Reshaping a minibinder for a bacterial deaminase-reductase domain

Target sequence: MKPYVICHMCTTIDGRVLGDRWPPLPGGKDSGELFESTADSFGIGAWLVGTTTMREFAGRNVRLKKARRRVDRTDHVADRRARRFAIGADAKGVLRFQEPDVEGDHVVLLVSERVGNDYLSHLQDAGVSYLFCGKDHVDVKVALDKIRRVLGIRRLMLEGGGTFNGAVLNAGLVDEISQVVVPVVDGGRGVTTIFDIPGDPPRKAAAALRLKSHRKLPGGVSWFRYRVLGV

Starting binder sequence: MEGTAVEQLYRALARFARRVAEGVSLPDAYREFWRELREIKKEFPDDEDFKRELEALSGFLKEVKRVTRFQRLYGR

Predicted complex (target, then binder):
Amino acid sequence: MKPYVICHMCTTIDGRVLGDRWPPLPGGKDSGELFESTADSFGIGAWLVGTTTMREFAGRNVRLKKARRRVDRTDHVADRRARRFAIGADAKGVLRFQEPDVEGDHVVLLVSERVGNDYLSHLQDAGVSYLFCGKDHVDVKVALDKIRRVLGIRRLMLEGGGTFNGAVLNAGLVDEISQVVVPVVDGGRGVTTIFDIPGDPPRKAAAALRLKSHRKLPGGVSWFRYRVLGV
Amino acid sequence: MEGTAVEQLYRALARFARRVAEGVSLPDAYREFWRELREIKKEFPDDEDFKRELEALSGFLKEVKRVTRFQRLYGR
């Protein structure tokens, strides 16, 4: 049992997602505004990202202190009244937090059994929730089941990065792709794409899609929505 | 922390503006501001003037959140 997963991403026409390489849009339009307004149109208050992306929302220069008490190694829900969520994968327990939320979105970390007790104690002190989703890594199927069953989240925005998106897609767990395409060609070899799945080529066949809608947005931006088929 | 909840809110907003002017990144300055909001809410959990004023600022704060979130997601 999982939430309905919408992978919502802003990309160049060649599918790249490294925004610091992009020139400004014509006519004073802002790709960030278009990305966020389209995201908001779904009315979904829960978003999910991989570790690298979640690091951008985590605390800086926060030191991990030694746990003073034994910490139960079970799922921890720090805020049962939360209705908005910032969810990130942290299989190895590398992220640190000073606050329980990302500007109102309650932080939930998807962890593995590899994380130490000092890390769990730190998350509890910060008021951050965590869910165990695997032995050595985050099993995305377990993660999505717990997101639905433990947190009551029925619809979920998957928002990067490309490797994490790729893992969820490869598991057959992405229901819809919502792509905001800026009128930019990146062209860089090895620049992260909307979905990065390991292999050359990846073992699984390419995922088939059905176009759900397409809209032209200001600034030469296009918005595509696709249903993911065959999974 | 001194003054009414609304006075504290506008001092926090003034500090936010000053931090941006001093060259602190918008995401970092907004994180500092949100931290102050959290403290005001703790001290004045049922203050209706504060709630009303925060609602009046909601459009501005929503746009700041959008910009800072995009910057964090896409490295801008």
């Amino acid at each position: 049992m999982k939430p309905y997963v919408i992978c919502h991403m802003c990309t160049t026409i060649d599918g790249r997602v490294l925004g610091d390489r992009w020139p400004p849009l014509p006519g004073g339009k802002d790709s960030g505004e278009l990305f966020e307004s389209t995201a908001d149109s779904f009315g979904i208050g829960a978003w999910l990202v991989g570790t690298t992306t979640m690091r951008e929302f985590a605390g800086r220069n926060v030191r991990l202190k030694k746990a003073r008490r034994r910490v139960d190694r079970t799922d921890h829900v720090a805020d049962r009244r939360a209705r908005r969520f910032a969810i990130g994968a942290d299989a190895k327990g590398v992220l640190r937090f000073q606050e329980p939320d990302v500007e109102g979105d309650h932080v939930v970390l998807l962890v593995s059994e590899r994380v130490g007790n000092d890390y769990l104690s730190h998350l509890q002190d910060a008021g951050v929730s965590y869910l165990f989703c695997g032995k050595d890594h985050v099993d995305v199927k377990v993660a999505l089941d717990k997101i639905r069953r433990v947190l009551g989240i029925r619809r979920l925005m998957l928002e990067g990065g490309g490797t994490f998106n790729g893992a969820v897609l490869n598991a057959g767990l992405v229901d819809e792709i919502s792509q905001v395409v800026v009128p930019v060609v990146d062209g860089g070899r090895g620049v992260t794409t909307i979905f990065d799945i390991p292999g050359d080529p990846p073992r699984k066949a390419a995922a088939a899609l059905r176009l759900k809608s397409h809209r032209k947005l200001p600034g030469g931006v296009s918005w595509f929505r696709y249903r993911v088929l065959g999974v | 922390m001194e003054g009414t909840a609304v006075e504290q809110l506008y001092r926090a907003l003034a500090r936010f503006a000053r931090r941006v002017a001093e060259g602190v990144s918008l995401p970092d300055a907004y994180r500092e501001f949100w931290r102050e909001l959290r403290e005001i809410k703790k001290e004045f959990p049922d203050d209706e003037d504060f709630k009303r004023e925060l609602e009046a600022l909601s459009g501005f704060l929503k746009e700041v959140k959008r910009v800072t979130r995009f910057q964090r997601l896409y490295g801008r």

The target is a bacterial protein containing a bifunctional deaminase-reductase C-terminal domain, and the binder has 76 residues. The binder's second helix lies along an acidic target loop that includes E99, D101 and E103. Its third helix runs past the target's E36 and D40 toward a hydrophobic patch around C10, W22 and F35.

All structures and effects here come from computational prediction, and none has been confirmed by experiment. Each design changes a few binder residues and is compared with the baseline, the best design up to that point.

1. For K65E+R69Y, both in the third helix, our model estimates much weaker binding. K65 forms a salt bridge with the target's D105, whereas glutamate only grazes the target's E103. Y69 packs against the target's F35, W47 and F57 and hydrogen bonds to E159, but cannot replace arginine's salt bridges to E36 and E159. Losing positive charge against such an acidic surface probably outweighs the added packing.

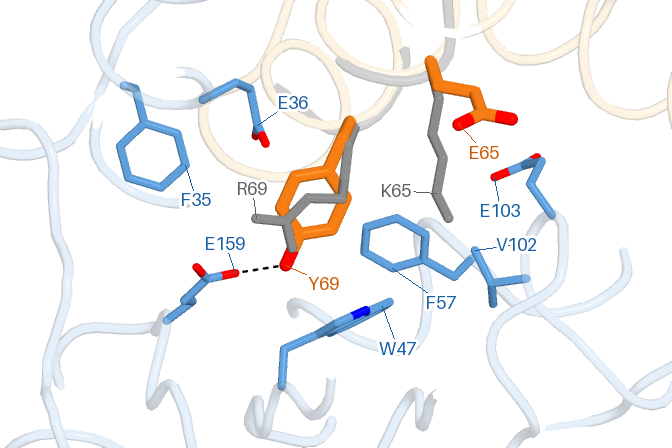
K65E+R69Y near the target's F35, E36, W47, E103 and E159, with old side chains in gray, new ones in orange and target residues in blue. Each close-up shows one of several predicted models, with close polar atoms joined by dashes; only those that persist from model to model count as bonds in the text.

2. Set against the baseline, E63K+K65E+Y74R is predicted to bind less well. K63 avoids glutamate's like-charge encounter with the target's E33, but E65 has no lasting contact. Y74 nestles among the target's M9, C10, V17, W22 and F35, while arginine merely brushes V17, L18 and G19. A charged side chain is probably a poor match for that greasy pocket, though position 65 may share the blame.

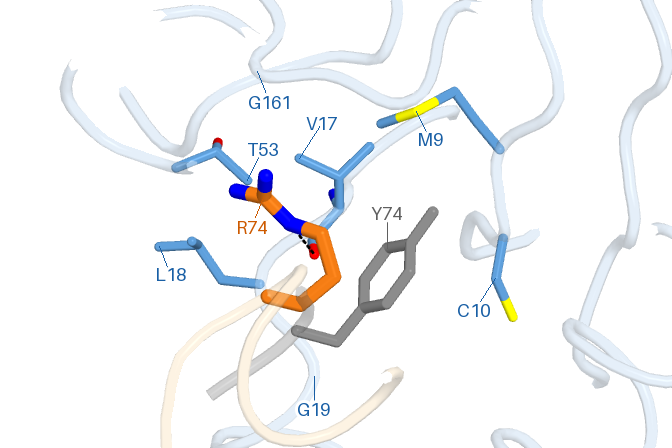
Y74R beside the target's M9, C10, V17, L18 and G19.

3. Once K65E+R76L is made, the predicted interaction is badly undermined. The baseline's K65 pairs with the target's D105, and its terminal R76 hydrogen bonds to the backbone of the target's G19 and W22. The model cannot place this variant reliably, so its contacts are unknown. K65E is common to every loss so far, which casts suspicion on an acid there without isolating it.

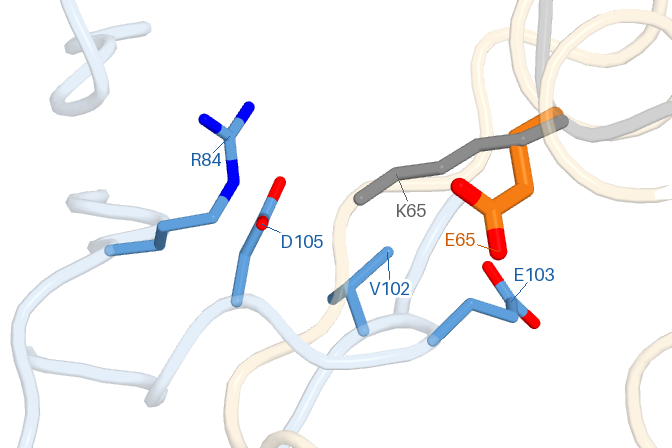
K65E overlaid on the baseline's pose, near the target's R84, E103 and D105.

4. Under K62R+R66Q, predicted affinity holds about steady. Position 62 only skims the target's D40 with either side chain. Q66 trades arginine's salt bridge with D40 for a hydrogen bond and still rests on the target's E36. This part of the third helix seems not to need a positive charge at 66. The starting design remains the baseline.

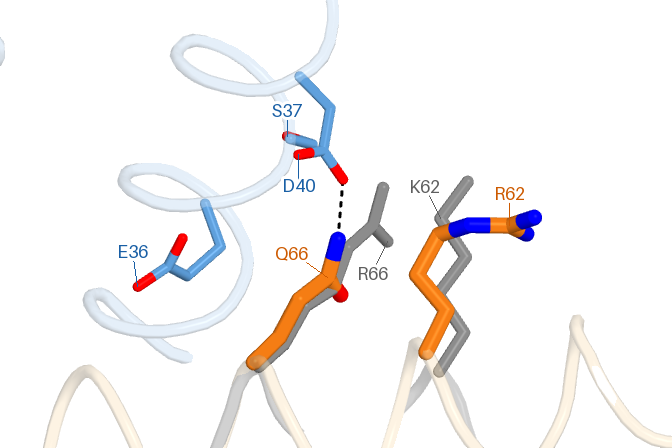
K62R+R66Q beside the target's E36, S37 and D40.

5. Our model estimates that R66W+F70W boosts binding. W66 lies across the target's E33, E36, S37 and D40, with a hydrogen bond to D40 replacing the salt bridge. W70 keeps phenylalanine's contacts with the target's C10, S31, G32 and F35, and also reaches W22. The larger rings plausibly cover more of the surface, although this pair alone cannot tell us which matters. Both changes enter the baseline.

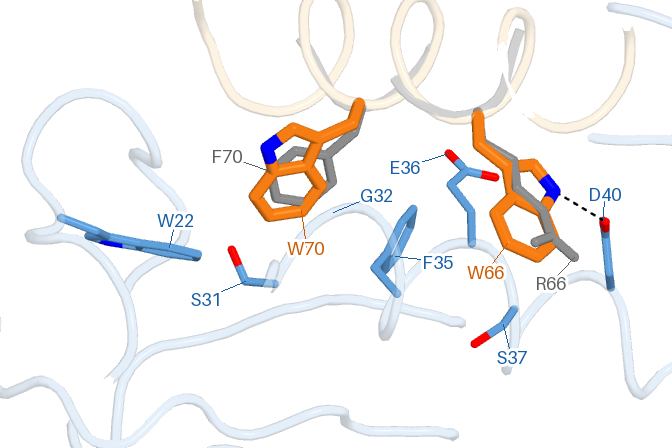
R66W+F70W against the target's W22, S31, G32, F35, E36, S37 and D40.

6. Compared with the new baseline, K62Q+K65R+W66R is indistinguishable in predicted binding. Q62 gains a hydrogen bond to the target's D40, R65 keeps lysine's salt bridge to D105, and R66 recovers its own with D40. Giving up W66 at no net cost hints that W70 drove the previous gain, though the other changes could be compensating. The baseline stays as it is.

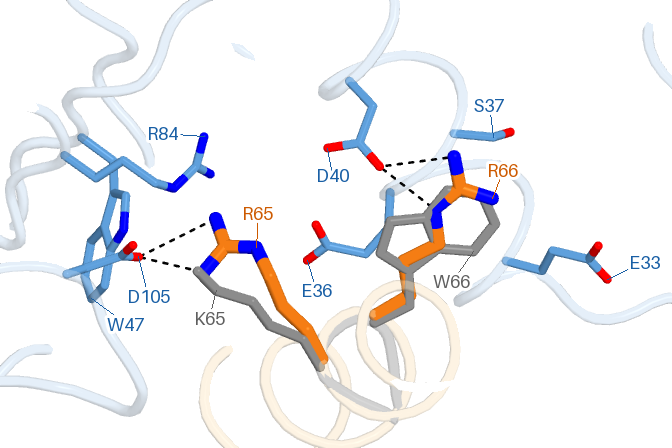
K65R+W66R near the target's E33, E36, D40, R84 and D105.

7. With W34M+L73A in place, the modelled interaction is severely weakened. In the baseline, W34 on the second helix rests against the target's E103 and G104, while L73 on the third touches its F35 and F57. No dependable binding arrangement emerges for the variant. Both side chains shrink, so lost packing is a reasonable explanation, but their shares cannot be separated.

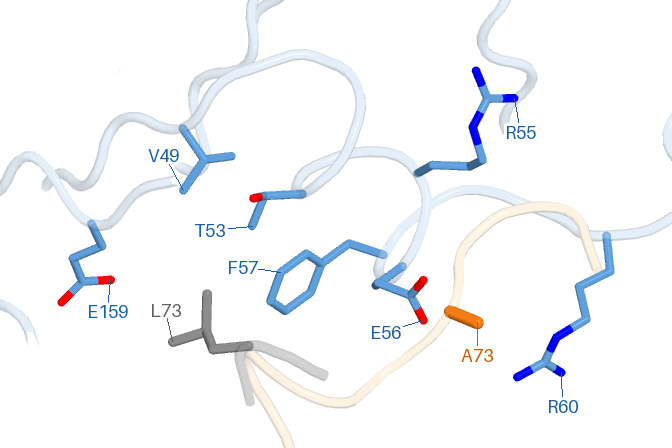
L73A overlaid on the baseline's pose, near the target's V49, T53, E56 and F57.

8. Under R35Q+R69Q, expected affinity goes down sharply. The baseline's R35 forms a salt bridge with the target's E99, and R69 pairs with its E36 and E159. The variant's placement is too uncertain to read contacts from. Glutamine is long and polar but uncharged, so the result suggests that charge matters at one or both positions, as the design containing R69Y also hinted.

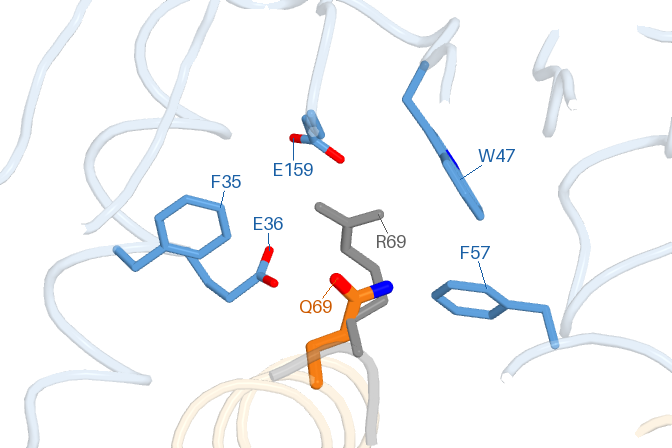
R69Q overlaid on the baseline's pose, near the target's E36, W47 and E159.

9. For R35K+Y74F, our model estimates diminished binding. K35 preserves the salt bridge with the target's E99. F74 stays in the hydrophobic pocket and picks up the target's M9, but loses contact with W22 and the hydrogen bonds to the backbone of C10 and D20. Tyrosine's hydroxyl may help seat the ring by satisfying a backbone polar group, though a cost from K35 is also possible.

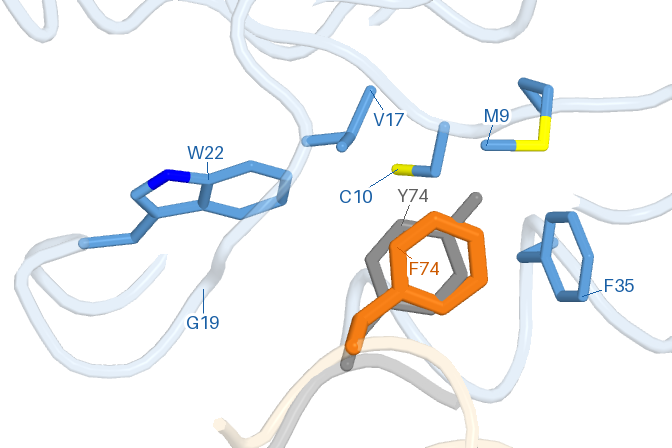
Y74F among the target's M9, C10, V17, G19, W22 and F35.

10. Set against the baseline, R31Y+R38Y+R69T is far inferior in predicted binding. The outgoing arginines all have acidic partners on the target: E99 for R31, D101 for R38, and E36 and E159 for R69. The model finds no convincing way to seat the variant. Stripping charge from both contacting helices is the likely problem, but no single change can be held responsible.

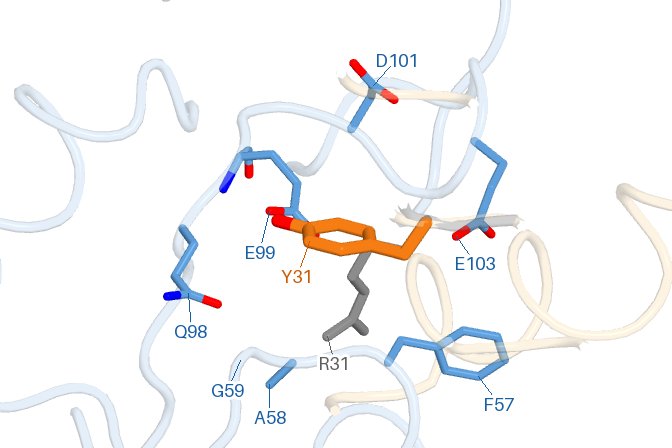
R31Y overlaid on the baseline's pose, near the target's F57, A58, E99 and D101.

11. Once R31K+R72H is made, the predicted interaction suffers greatly. R31 pairs with the target's E99 and hydrogen bonds to the backbone of F57 and A58, whereas lysine hardly reaches E99. H72 touches the target's F57 and bonds to the backbone of E56, but loses arginine's salt bridge to E103. At 31, charge alone seems unable to reproduce the contacts of arginine's broad, hydrogen-bonding tip.

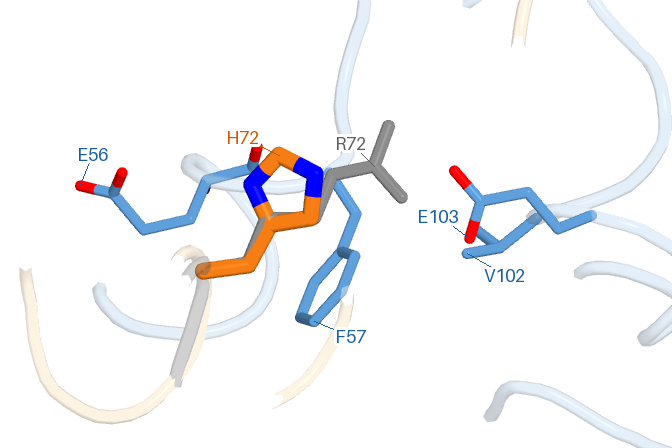
R72H beside the target's E56, F57, V102 and E103.

12. Under R15N+K65R+T68V, predicted affinity goes up. Position 15, in the first helix, has no persistent target contact before or after, and V68 gives up threonine's faint touch on the target's E103. R65, like lysine, pairs with the target's D105 while sitting near R84. The binder's R69 now packs against the target's W47, but the contacts do not really explain the gain, and K65R already appeared in a neutral design. All three changes join the baseline.

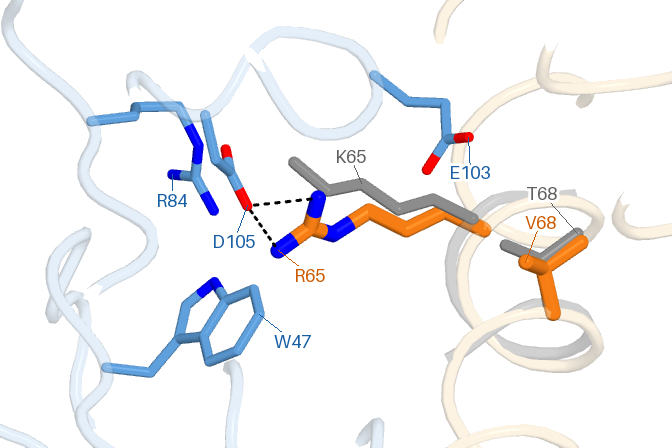
K65R+T68V near the target's W47, R84, E103 and D105.

13. Our model estimates that W70H+Y74I greatly reduces binding. W70 and Y74 together cover the target's C10, W22 and F35. Histidine only brushes the target's D30 and G32, and isoleucine makes no stable contact. The binder's R31 also loses its hydrogen bonds to the target's backbone. These smaller side chains apparently cannot hold the end of the third helix in the hydrophobic patch.

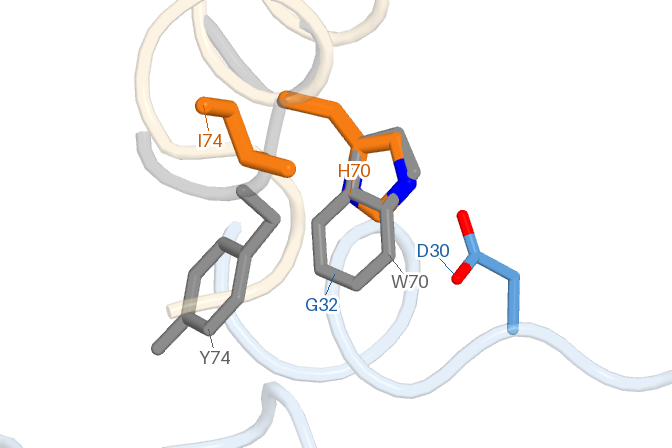
W70H+Y74I near the target's D30 and G32, with the earlier binder overlaid on the new pose.

14. Next to the baseline, P27Y+G75H comes out weaker in predicted binding. Both original residues sit at the fringe of the interface. Y27 only skims the target's E56, F57 and E103, while H75 adds a hydrogen bond to the backbone of G19. Meanwhile, the binder's R31 loses its backbone bonds to the target's F57 and A58, and Y74 loses its bond to D20. Extra bulk at the edges may disturb better contacts nearby.

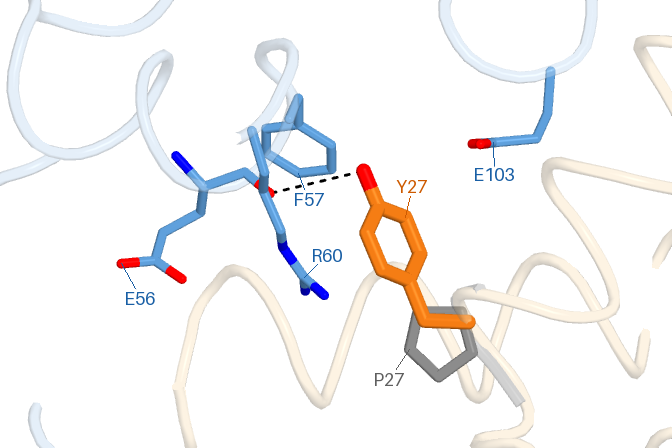
P27Y near the target's E56, F57, R60 and E103.

15. After Y30N+R31H+R72F, the modelled interaction is weakened. N30 exchanges packing on the target's E103 for a hydrogen bond. H31 touches the target's E99 without arginine's salt bridge or backbone bonds, and F72 keeps the packing on E56 and F57 but cannot pair with E103. The binder's R38 and R65 pick up salt bridges to the target's E99 and E103, respectively, apparently without making up the difference.

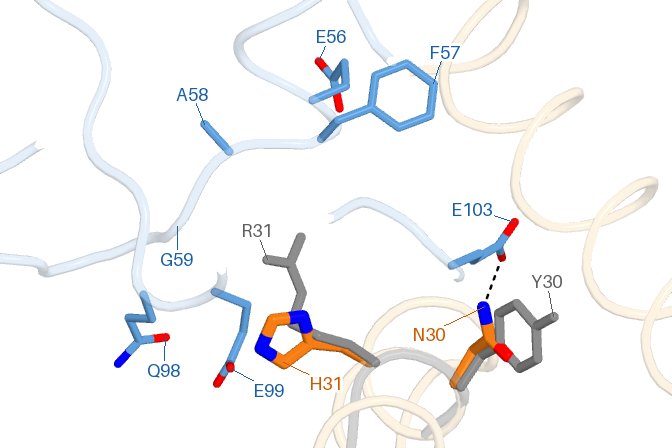
Y30N+R31H near the target's F57, A58, E99 and E103.

16. Under R31Q+R76E, expected affinity falls. Q31 bonds to the backbone of the target's D101 and E103 instead of F57 and A58, and the salt bridges from binder positions 31 and 35 to the target's E99 disappear. Position 76 now barely meets the target's D20 with either residue. That makes R31Q the likelier cause, although an acid near D20 could also be unfavorable.

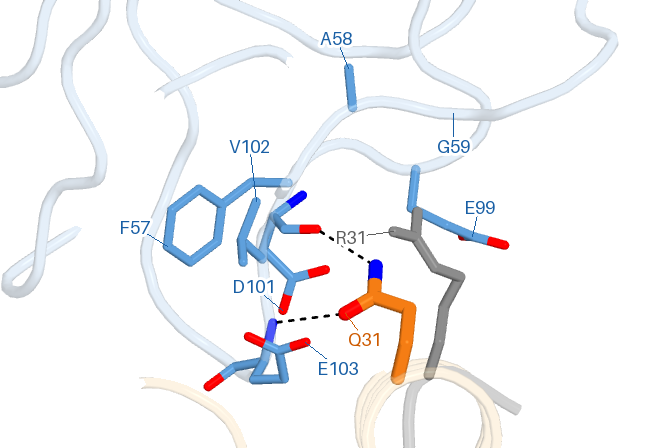
R31Q among the target's F57, A58, E99, D101 and E103.

17. For Y30K+R65Y, our model estimates a large loss of binding. The baseline's Y30 packs against the target's E103, and R65 pairs with D105. The variant has no trustworthy placement to inspect. The result fits a preference for lysine or arginine at 65, though losing the ring at 30 may also contribute.

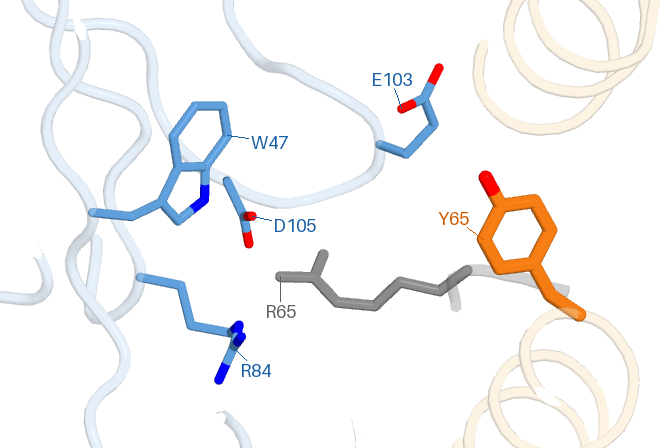
R65Y overlaid on the baseline's pose, near the target's W47, R84, E103 and D105.

18. Set against the baseline, R72H+R76Y is predicted to bind far less well. Y76 adds packing on the target's G19 and D20, and H72 stays against E56 and F57, but the salt bridge to E103 is gone again. Every replacement of R72 loses that pairing and accompanies a decline, which suggests it matters, even though none is tested alone.

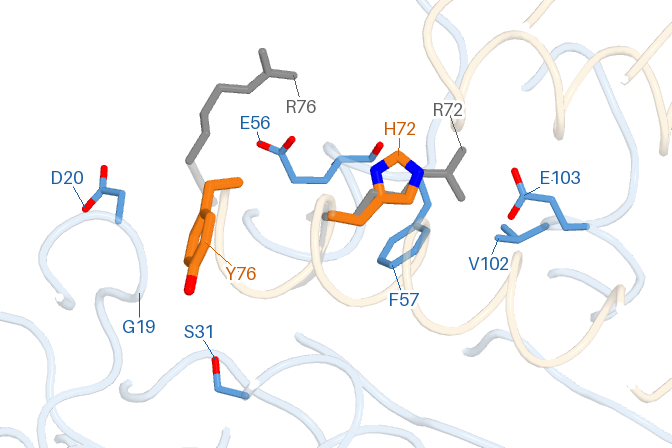
R72H+R76Y near the target's G19, D20, E56, F57 and E103.

The best design overall is design 12, which carries R15N+K65R+R66W+T68V+F70W. It is predicted to bind far better than the start, with a confidently modelled interface.

Final binder sequence: MEGTAVEQLYRALANFARRVAEGVSLPDAYREFWRELREIKKEFPDDEDFKRELEALSGFLKEVRWVVRWQRLYGR

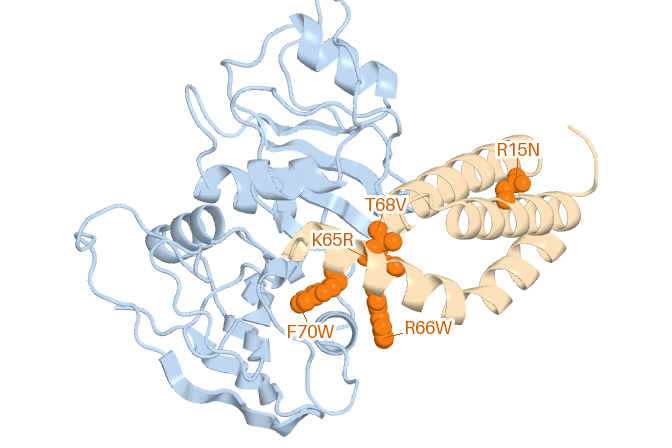
The final complex, with the target in pale blue, the binder in pale orange and side chains that differ from the start as orange spheres.

For this target, the predictions favor a binder that combines positive charge with a hydrophobic anchor. On the second helix, R31, R35 and R38 meet the target's E99 and D101, with R31 also bonding to the backbone of F57 and A58. Y30 and W34 supply aromatic packing against the target's E103. On the third helix, the preferred pattern is lysine or arginine at 65 for the target's D105, arginine at 69 for E36 and E159, and arginine at 72 for E103.

The favored anchor is W70, L73 and Y74, set against the target's C10, V17, W22, F35 and F57. It calls for a large ring at 70, hydrophobic bulk at 73, and at 74 a ring that can also hydrogen bond. Binder positions 62 and 66 look more forgiving.

The predictions argue against an acid at 65, replacing arginine at 31, 69 or 72, shrinking the anchor or putting a charge in it, and adding bulk at 27 and 75 together. Because every design combines changes, these preferences are inferences, firmest where a position gives the same result with different partners.